Reading a nanobody interface with a helix-turn-helix regulator

The starting design is a nanobody (VHH) that sits against a helix-turn-helix transcriptional regulator from Escherichia coli, touching it through CDR2, CDR3 and part of the framework. All structures and binding outcomes here are predictions, untested by experiment.

Target sequence, possibly one domain of the protein: MKGQTIKDVVMTINDVCELFNYTRRGVYKVMERHPDFPEPLARGHGVMLVWLKADVLAWYEIHKEELAKTRGGRGIKKCIHQK

Starting nanobody: EVQLLESGGGEVQPGGSLRLSCAASGFTVSEAAGSWYRQAPGKQREWVSTIFIGGTIVYAESVKGRFTISRDNAKNTLYLQMSSLRAEDTAVYYCAANPARSRYSGFSPFGDFDYWGQGTLVTVKP

This is the structural model for those sequences.
């Protein structure tokens, strides 16, 4: 039987983009507008933001209708680049 | 040259405790994500716990509340304190590390760690 992986407990920026149906830029704007957005797990010189999955999901449940309105009429884009 | 050396394994009765050590050389443990994995005979290697560079800790559900990961920067060593041990905890335990220059802030959510130790055997008697 397959054991749990670390992906079961964390989300990368790409996972957050997919959950929100936002681009990376869009997720960064959400973080700017919402001081209560969960803190990333990594500090220092990492190249990709990572969060506790449970924290992001809980925050999303509170804000998902607002996020849907802010997307507007532009199509949904996935986050396709990381730097 | 980067090396990771596990120690502290052995035989223990159910309900017992062991502390595993992972002595690191060639990099500073506080500047790397550190992880413990384990592999029981005939099974795939499974993730146990990770401590991120910033100090945040995550555990697999199967060990949460019984195992504690930590590091000692002065000794450049990663630890896994195991308590309330069960027969299903029997495995070879490995430490793994991604120094801060890794693309995932010193860890990999896909298990692609830059460096692995050779393992230390923990046997929990029936």
């Amino acid at each position: 039987m397959k054991g749990q992986t670390i992906k079961d407990v964390v989300m990368t920026i790409n996972d957050v983009c997919e959950l929100f149906n936002y681009t990376r830029r869009g997720v960064y704007k959400v973080m700017e507008r919402h001081p209560d957005f969960p803190e990333p797990l990594a500090r220092g010189h990492g190249v990709m933001l990572v969060w506790l999955k449970a924290d992001v999901l809980a925050w999303y449940e509170i804000h998902k209708e607002e996020l849907a309105k802010t997307r507007g009429g532009r199509g949904i884009k996935k986050c396709i680049h990381q730097k | 040259e980067v090396q990771l050396l596990e120690s502290g394994g052995g035989e223990v009765q159910p309900g017992g405790s062991l502390r595993l050590s992972c002595a690191a050389s060639g990099f500073t443990v506080s500047e790397a994500a550190g992880s413990w994995y384990r592999q029981a005979p005939g099974k795939q290697r499974e993730w146990v716990s990770t401590i991120f560079i910033g100090g945040t800790i995550v555990y697999a559900e199967s060990v949460k509340g019984r195992f504690t990961i930590s590091r000692d920067n002065a000794k450049n060593t990663l630890y896994l304190q195991m308590s309330s041990l069960r027969a299903e905890d029997t495995a070879v335990y490995y430490c793994a590390a991604n120094p801060a220059r890794s693309r995932y802030s010193g860890f990999s959510p896909f298990g692609d760690f830059d460096y692995w130790g050779q393992g230390t055997l923990v046997t929990v008697k029936p």

Residues are numbered sequentially along each chain, not by an antibody scheme. The binder's framework Trp47 lies against target Gln4, Thr5, Ile6 and Val9, and its Glu61 backbone hydrogen-bonds to Gln4. In CDR2, Thr50 meets target Ile6, Phe52 and Thr56 meet Leu41, and Val58 meets Val9. In CDR3, Tyr104 touches target Met48, Phe107 touches Ile6 and Val50, and Phe110 touches Lys7. Each mutant is made from, and compared with, the best design so far, called the baseline.

1. What does Pro109→Asp do in CDR3? It is predicted to improve binding and enters the baseline. Proline only grazes the target, whereas aspartate hydrogen-bonds to target Thr12, Asn14 and the Gln82 backbone, bonds to Lys7 through its own backbone, and touches Met48 and His81. The binder repositions, gaining nonpolar CDR2 contacts while its Phe110 leaves target Lys7. A short hydrogen-bond acceptor seems well suited to this polar patch.

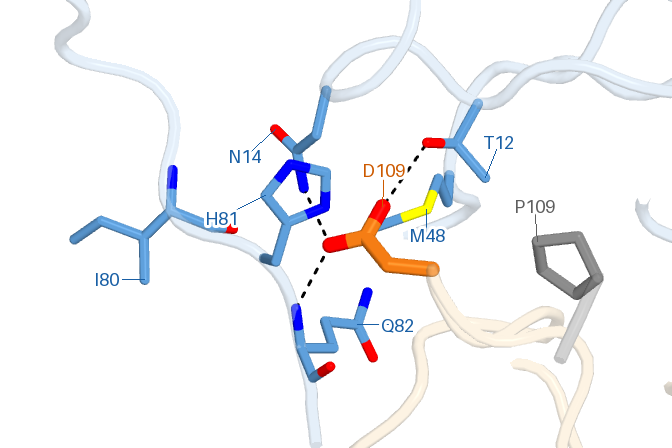
Pro109→Asp near target Thr12, Asn14 and Gln82, with the old binder overlaid on the new pose, the old side chain gray, the new one orange and target residues blue. Each close-up shows one of several predicted models, with close polar atoms joined by dashes; the description keeps to bonds found in a majority of the models.

2. How does Phe110→Tyr fare next door? Predicted binding is about the same, and the baseline stays. Phenylalanine now rests against target Lys83, and tyrosine also reaches His81, but its hydroxyl finds no hydrogen-bond partner on the target.

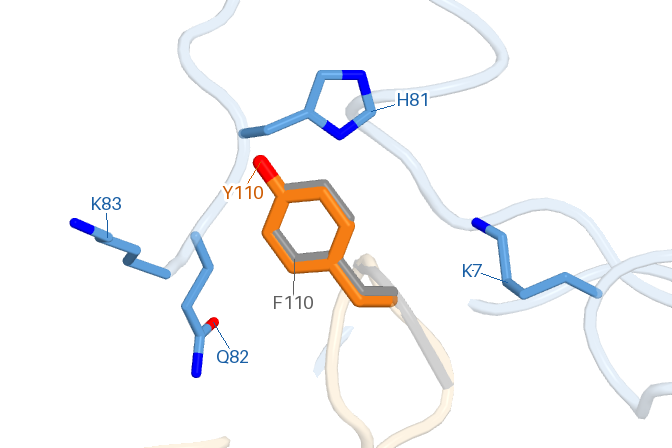
Phe110→Tyr beside target His81, Gln82 and Lys83.

3. What happens when Gly111→Thr adds a side chain in CDR3? The mutant is predicted to bind more weakly. Glycine skims target Ile6 and Lys7, while threonine holds no stable contact. The binder moves, and its Thr56 and Ser105 lose hydrogen bonds to the target backbone at Leu41 and Gly46. The loop may need glycine's small size or backbone freedom.

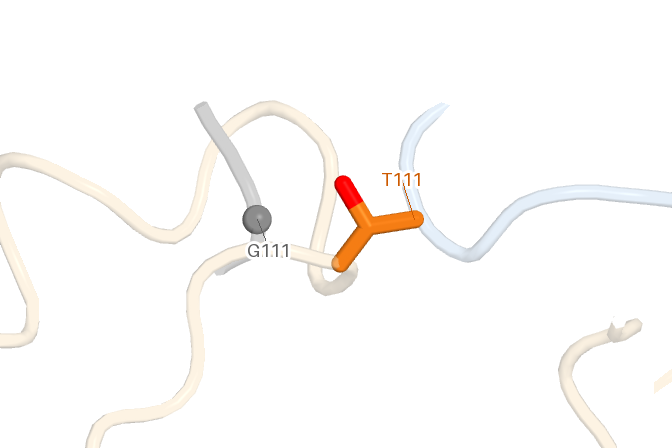
Gly111→Thr, with the old binder overlaid on the new pose.

4. What comes of putting a ring in CDR3 with Ser105→Tyr? Predicted binding hardly changes, so serine stays. Tyrosine trades the hydrogen bond to target Gly46 for packing against it, while the main-chain bond to target Met48 persists. Gain and loss may roughly cancel.

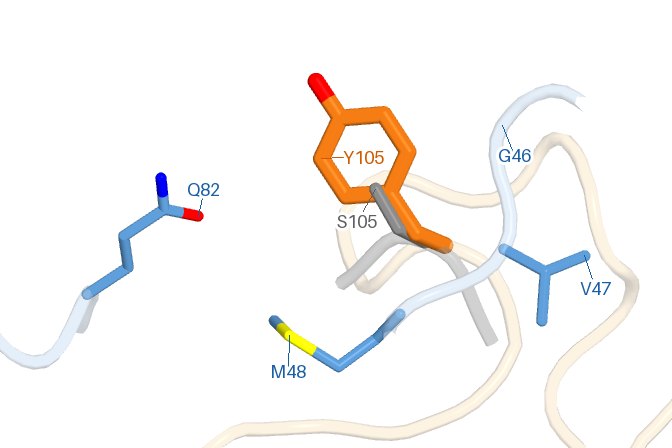
Ser105→Tyr beside target Gly46, Val47 and Met48.

5. Does removing a CDR3 hydroxyl with Tyr104→Phe matter? Binding is predicted to stay level, and the edit is not kept. Either ring lies against target Lys83, suggesting that the hydroxyl adds little. Binder Thr56 loses its hydrogen bond to target Leu41 at no evident cost.

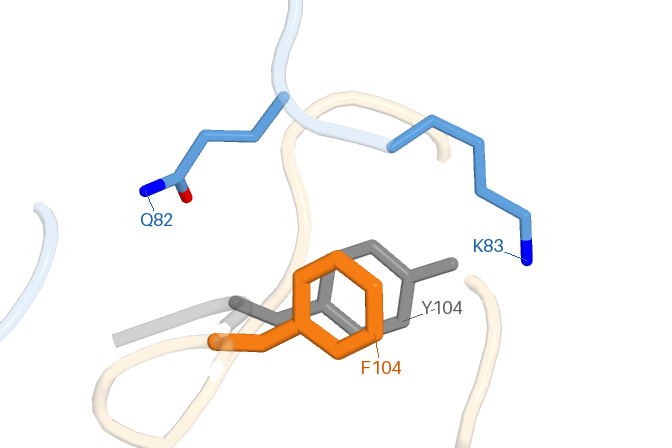
Tyr104→Phe beside target Gln82 and Lys83.

6. What about exchanging a CDR3 charge for a ring with Asp112→Tyr? This is predicted to impair binding. Neither residue keeps a contact with the target, so the effect is probably indirect. The binder settles differently, bringing its Asp109 near target Asp15, where the two negative charges may repel.

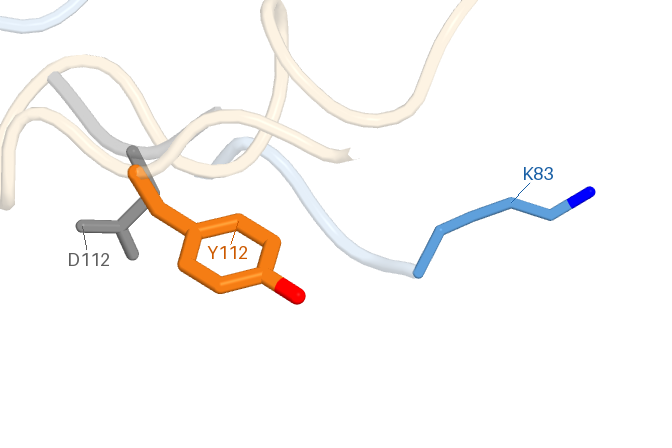
Asp112→Tyr with target Lys83.

7. How does the neutral amide of Asp109→Asn compare with the acid? It is predicted to diminish binding. Asparagine retains the bonds to target Lys7 and Thr12 but loses those to Asn14 and Gln82, along with packing against Met48 and His81. The shapes are similar, so the site appears to prefer aspartate's charge or its two acceptor oxygens.

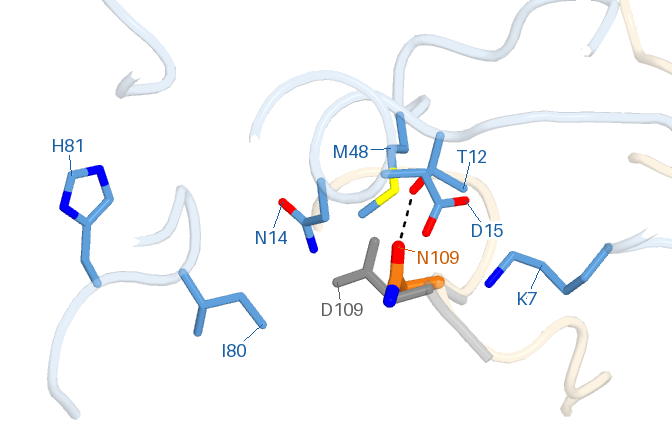
Asp109→Asn among target Lys7, Thr12, Asn14 and His81.

8. What does an imidazole ring do in Ser105→His? The mutant is predicted to bind more tightly and becomes the baseline. Like serine, histidine hydrogen-bonds to the target's Gly46 backbone, touches Val47 and pairs main chains with Met48. Binder Phe107 also gains contact with target Met48. These small differences leave the improvement only partly explained.

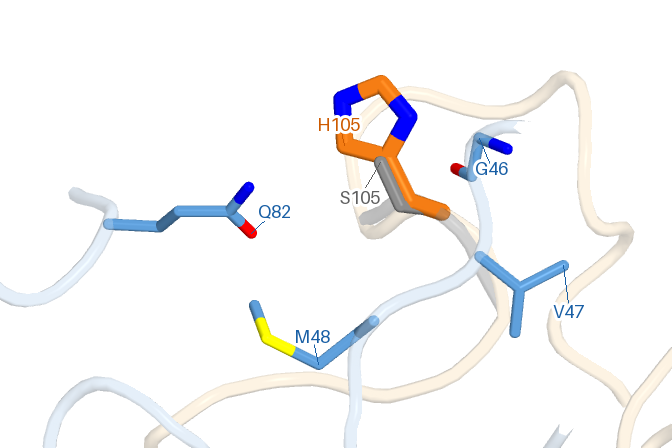
Ser105→His beside target Gly46, Val47 and Met48.

9. How does enlarging a CDR2 side chain with Val58→Tyr turn out? It is predicted to impair binding severely. Valine sits against target Val9, but the mutant cannot be placed reliably on the target. The ring may be too bulky, though no dependable structure confirms this.

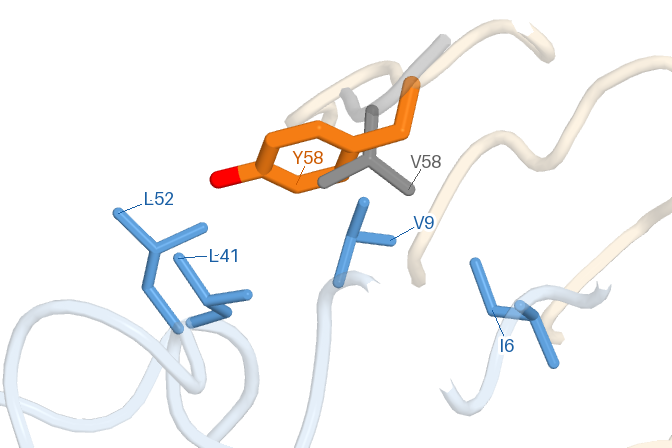
Val58→Tyr with target Ile6, Val9, Leu41 and Leu52.

10. What follows from a positive charge, as in Gly111→Lys? Predicted binding is much weaker. Lysine replaces glycine's light touch with no lasting contact, and the binder shifts until its His105 loses target Gly46, Val47 and Met48. Binder Asp109 gains a salt bridge to target Lys7 but also approaches the like-charged Asp15.

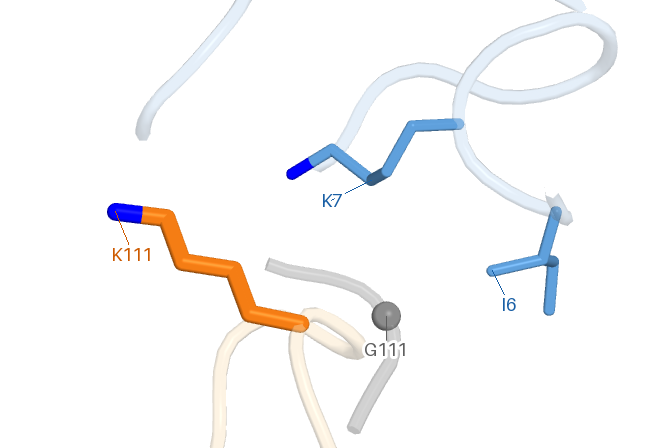
Gly111→Lys with target Ile6 and Lys7.

11. And a hydrophobic side chain, with Gly111→Ile? This is predicted to diminish binding sharply. Isoleucine does pack against target Ile6 and Val10, but in the altered pose binder Phe52, Ile53 and Phe107 lose target Ala42, Val47 and Val10, respectively. The local gain seems to cost the wider fit.

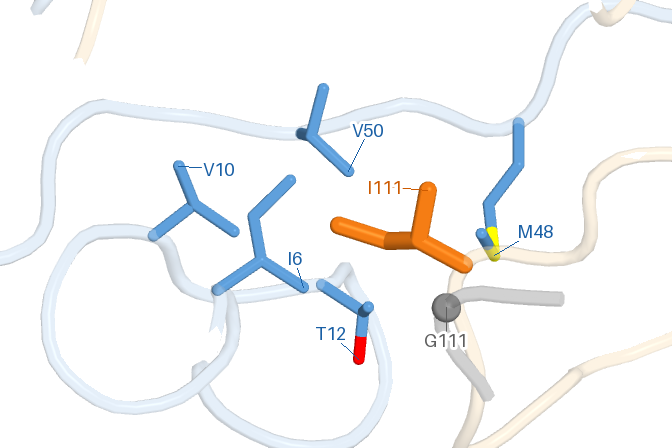
Gly111→Ile near target Ile6 and Val10, with the old binder overlaid on the new pose.

12. What is the effect of Phe52→Ser in CDR2? The mutant is predicted to bind far more weakly. Phenylalanine covers target Leu41, Ala42 and Val50, and with serine no trustworthy pose emerges. A small polar group probably cannot fill this hydrophobic patch.

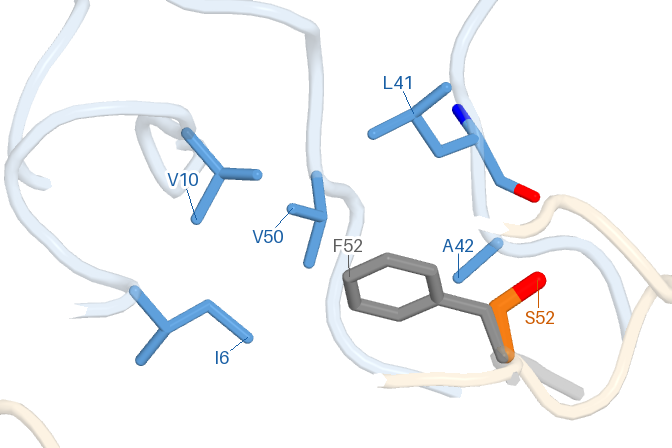
Phe52→Ser near target Leu41, Ala42 and Val50, with the mutant overlaid on the earlier pose.

13. How does the same exchange play out in CDR3, as Phe107→Ser? It is predicted to impair binding greatly. The ring spans target Ile6, Val10, Thr12, Met48 and Val50, whereas serine merely brushes Met48. Binder Phe110 moves onto target Ile6 and Val50, perhaps filling the vacancy, while binder Thr56 and His105 lose their bonds to target Leu41 and Gly46.

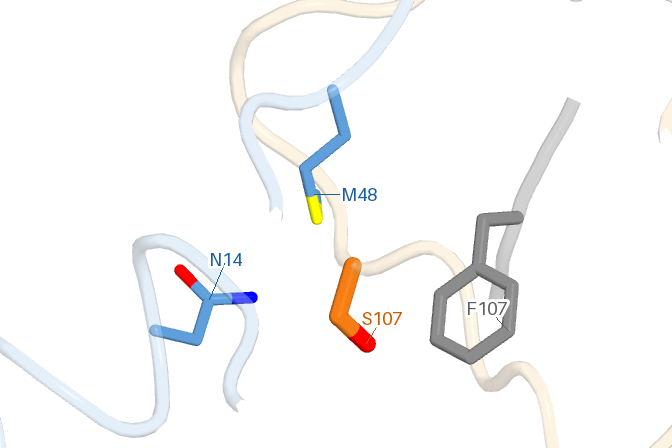
Phe107→Ser near target Asn14 and Met48, with the old binder overlaid on the new pose.

14. What does a negative charge bring in Gly111→Asp? Binding is predicted to be far weaker. Aspartate finds no stable partner where glycine skimmed target Ile6 and Lys7. The binder reorients, placing its Phe110 on target Ile6, Val10 and Thr12, and the bonds to target Leu41 and Gly46 are again lost. Since both charges fare poorly, the presence of a side chain is the likelier problem.

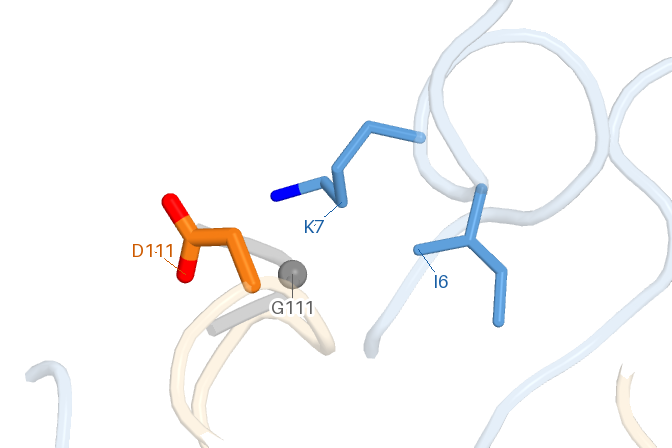
Gly111→Asp with target Ile6 and Lys7.

15. How does a different kind of ring behave in Phe52→Pro? It is predicted to diminish binding steeply, and no reliable pose is found. Although nonpolar, proline probably lacks the reach to cover target Leu41, Ala42 and Val50, and it may also distort the CDR2 backbone.

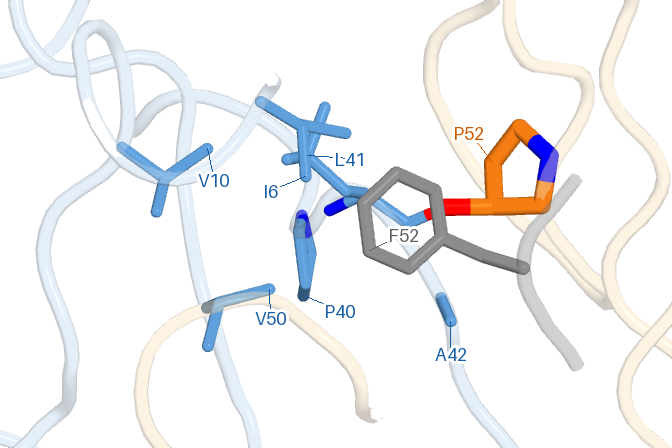
Phe52→Pro with target Leu41, Ala42 and Val50.

16. What happens with the large, hydroxyl-bearing ring of Gly111→Tyr? The mutant is predicted to bind much more weakly. Unlike glycine, tyrosine packs broadly and hydrogen-bonds to target Asp15 and the backbones of Val10 and Thr12. Yet the binder is displaced, its Phe52 losing target Ala42 and its His105 losing Gly46 and Val47. New contacts at one position need not make a better interface.

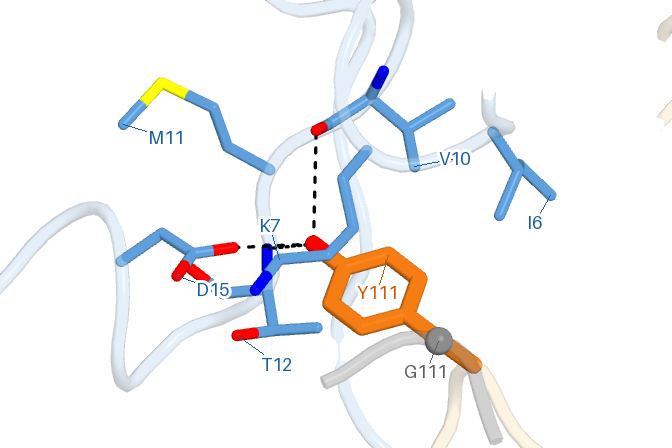
Gly111→Tyr among target Ile6, Lys7, Val10, Thr12 and Asp15.

17. What results when Thr56→Gly removes a CDR2 side chain? The edit is predicted to boost binding and joins the baseline. Threonine touches target Leu41 and bonds to its backbone, while glycine makes a bond there through its own main chain. Binder Phe52 gains target Ile6 and binder Val58 gains Val10, suggesting that CDR2 now sits more snugly.

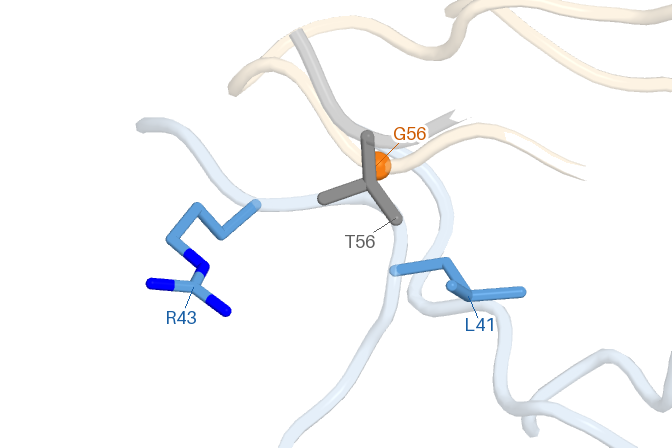
Thr56→Gly beside target Leu41 and Arg43.

18. How does a nonpolar ring compare in His105→Phe? Predicted binding is essentially unchanged, and histidine stays. Packing replaces the hydrogen bond to target Gly46, while the Val47 contact and the main-chain bond to Met48 remain. The Gly46 bond therefore looks replaceable.

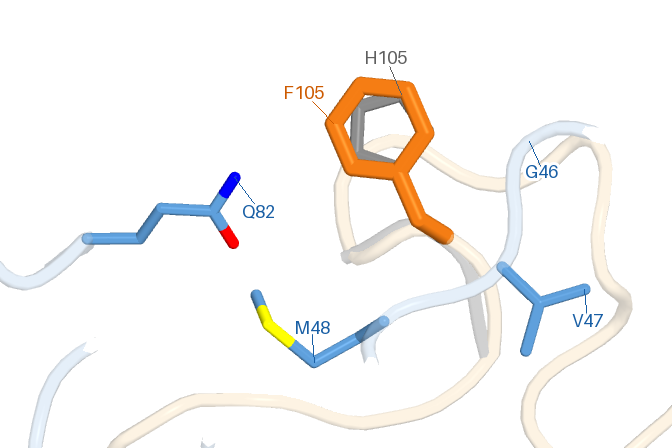
His105→Phe beside target Gly46, Val47 and Met48.

19. What does swapping the acid for a hydroxyl do in Asp109→Thr? It is predicted to impair binding. The hydrogen bonds to target Lys7, Thr12, Asn14 and Gln82 give way to a faint touch on Lys7, and binder His105 loses its contacts too. Branched, neutral threonine apparently cannot reproduce aspartate's network.

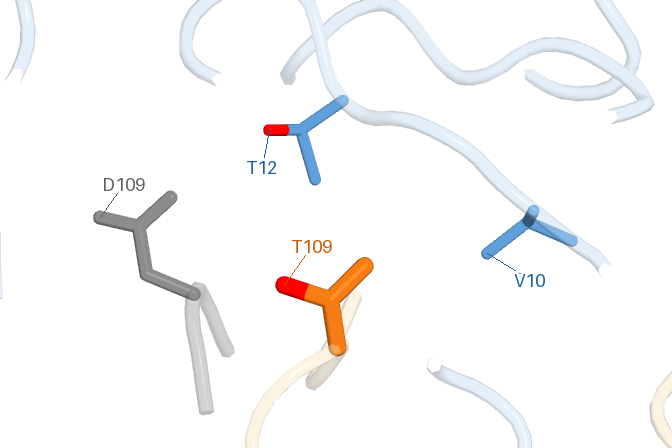
Asp109→Thr near target Val10 and Thr12, with the old binder overlaid on the new pose.

The best design carries Pro109→Asp, Ser105→His and Thr56→Gly. Its interface is modelled with confidence, and it is predicted to bind far more tightly than the starting nanobody.

Final nanobody: EVQLLESGGGEVQPGGSLRLSCAASGFTVSEAAGSWYRQAPGKQREWVSTIFIGGGIVYAESVKGRFTISRDNAKNTLYLQMSSLRAEDTAVYYCAANPARSRYHGFSDFGDFDYWGQGTLVTVKP

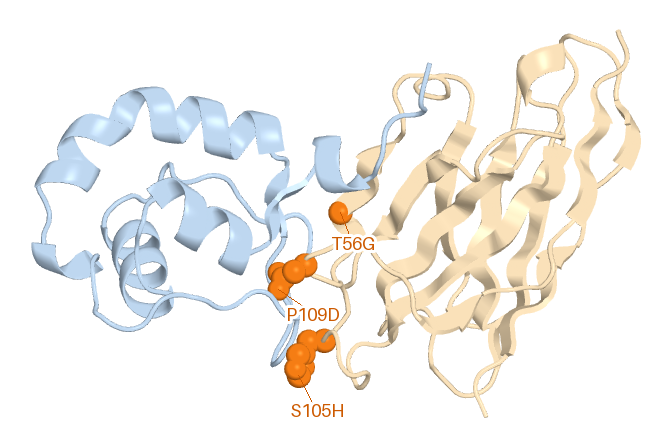
The final complex, with the target pale blue, the binder pale orange and the side chains that differ from the start as orange spheres.

Against this target, the predictions favor a hydrophobic center flanked by hydrogen bonds. Binder Phe52 and Phe107 supply large rings for the target surface formed by Ile6, Val10, Leu41, Ala42 and Val50, supported by the binder's compact Val58 and its unvaried Trp47. Aspartate is preferred at binder position 109, facing target Thr12, Asn14 and Gln82. Histidine or phenylalanine at binder position 105 and glycine at 56 suit the main-chain pairing with target Met48 and Leu41, while binder positions 104 and 110 accept either phenylalanine or tyrosine.

The predictions disfavor serine or proline at binder position 52, serine at 107, tyrosine at 58 or 112, and the neutral residues tried at 109. Most consistently, they favor leaving Gly111 alone, since every side chain tried there moves the binder and weakens predicted binding.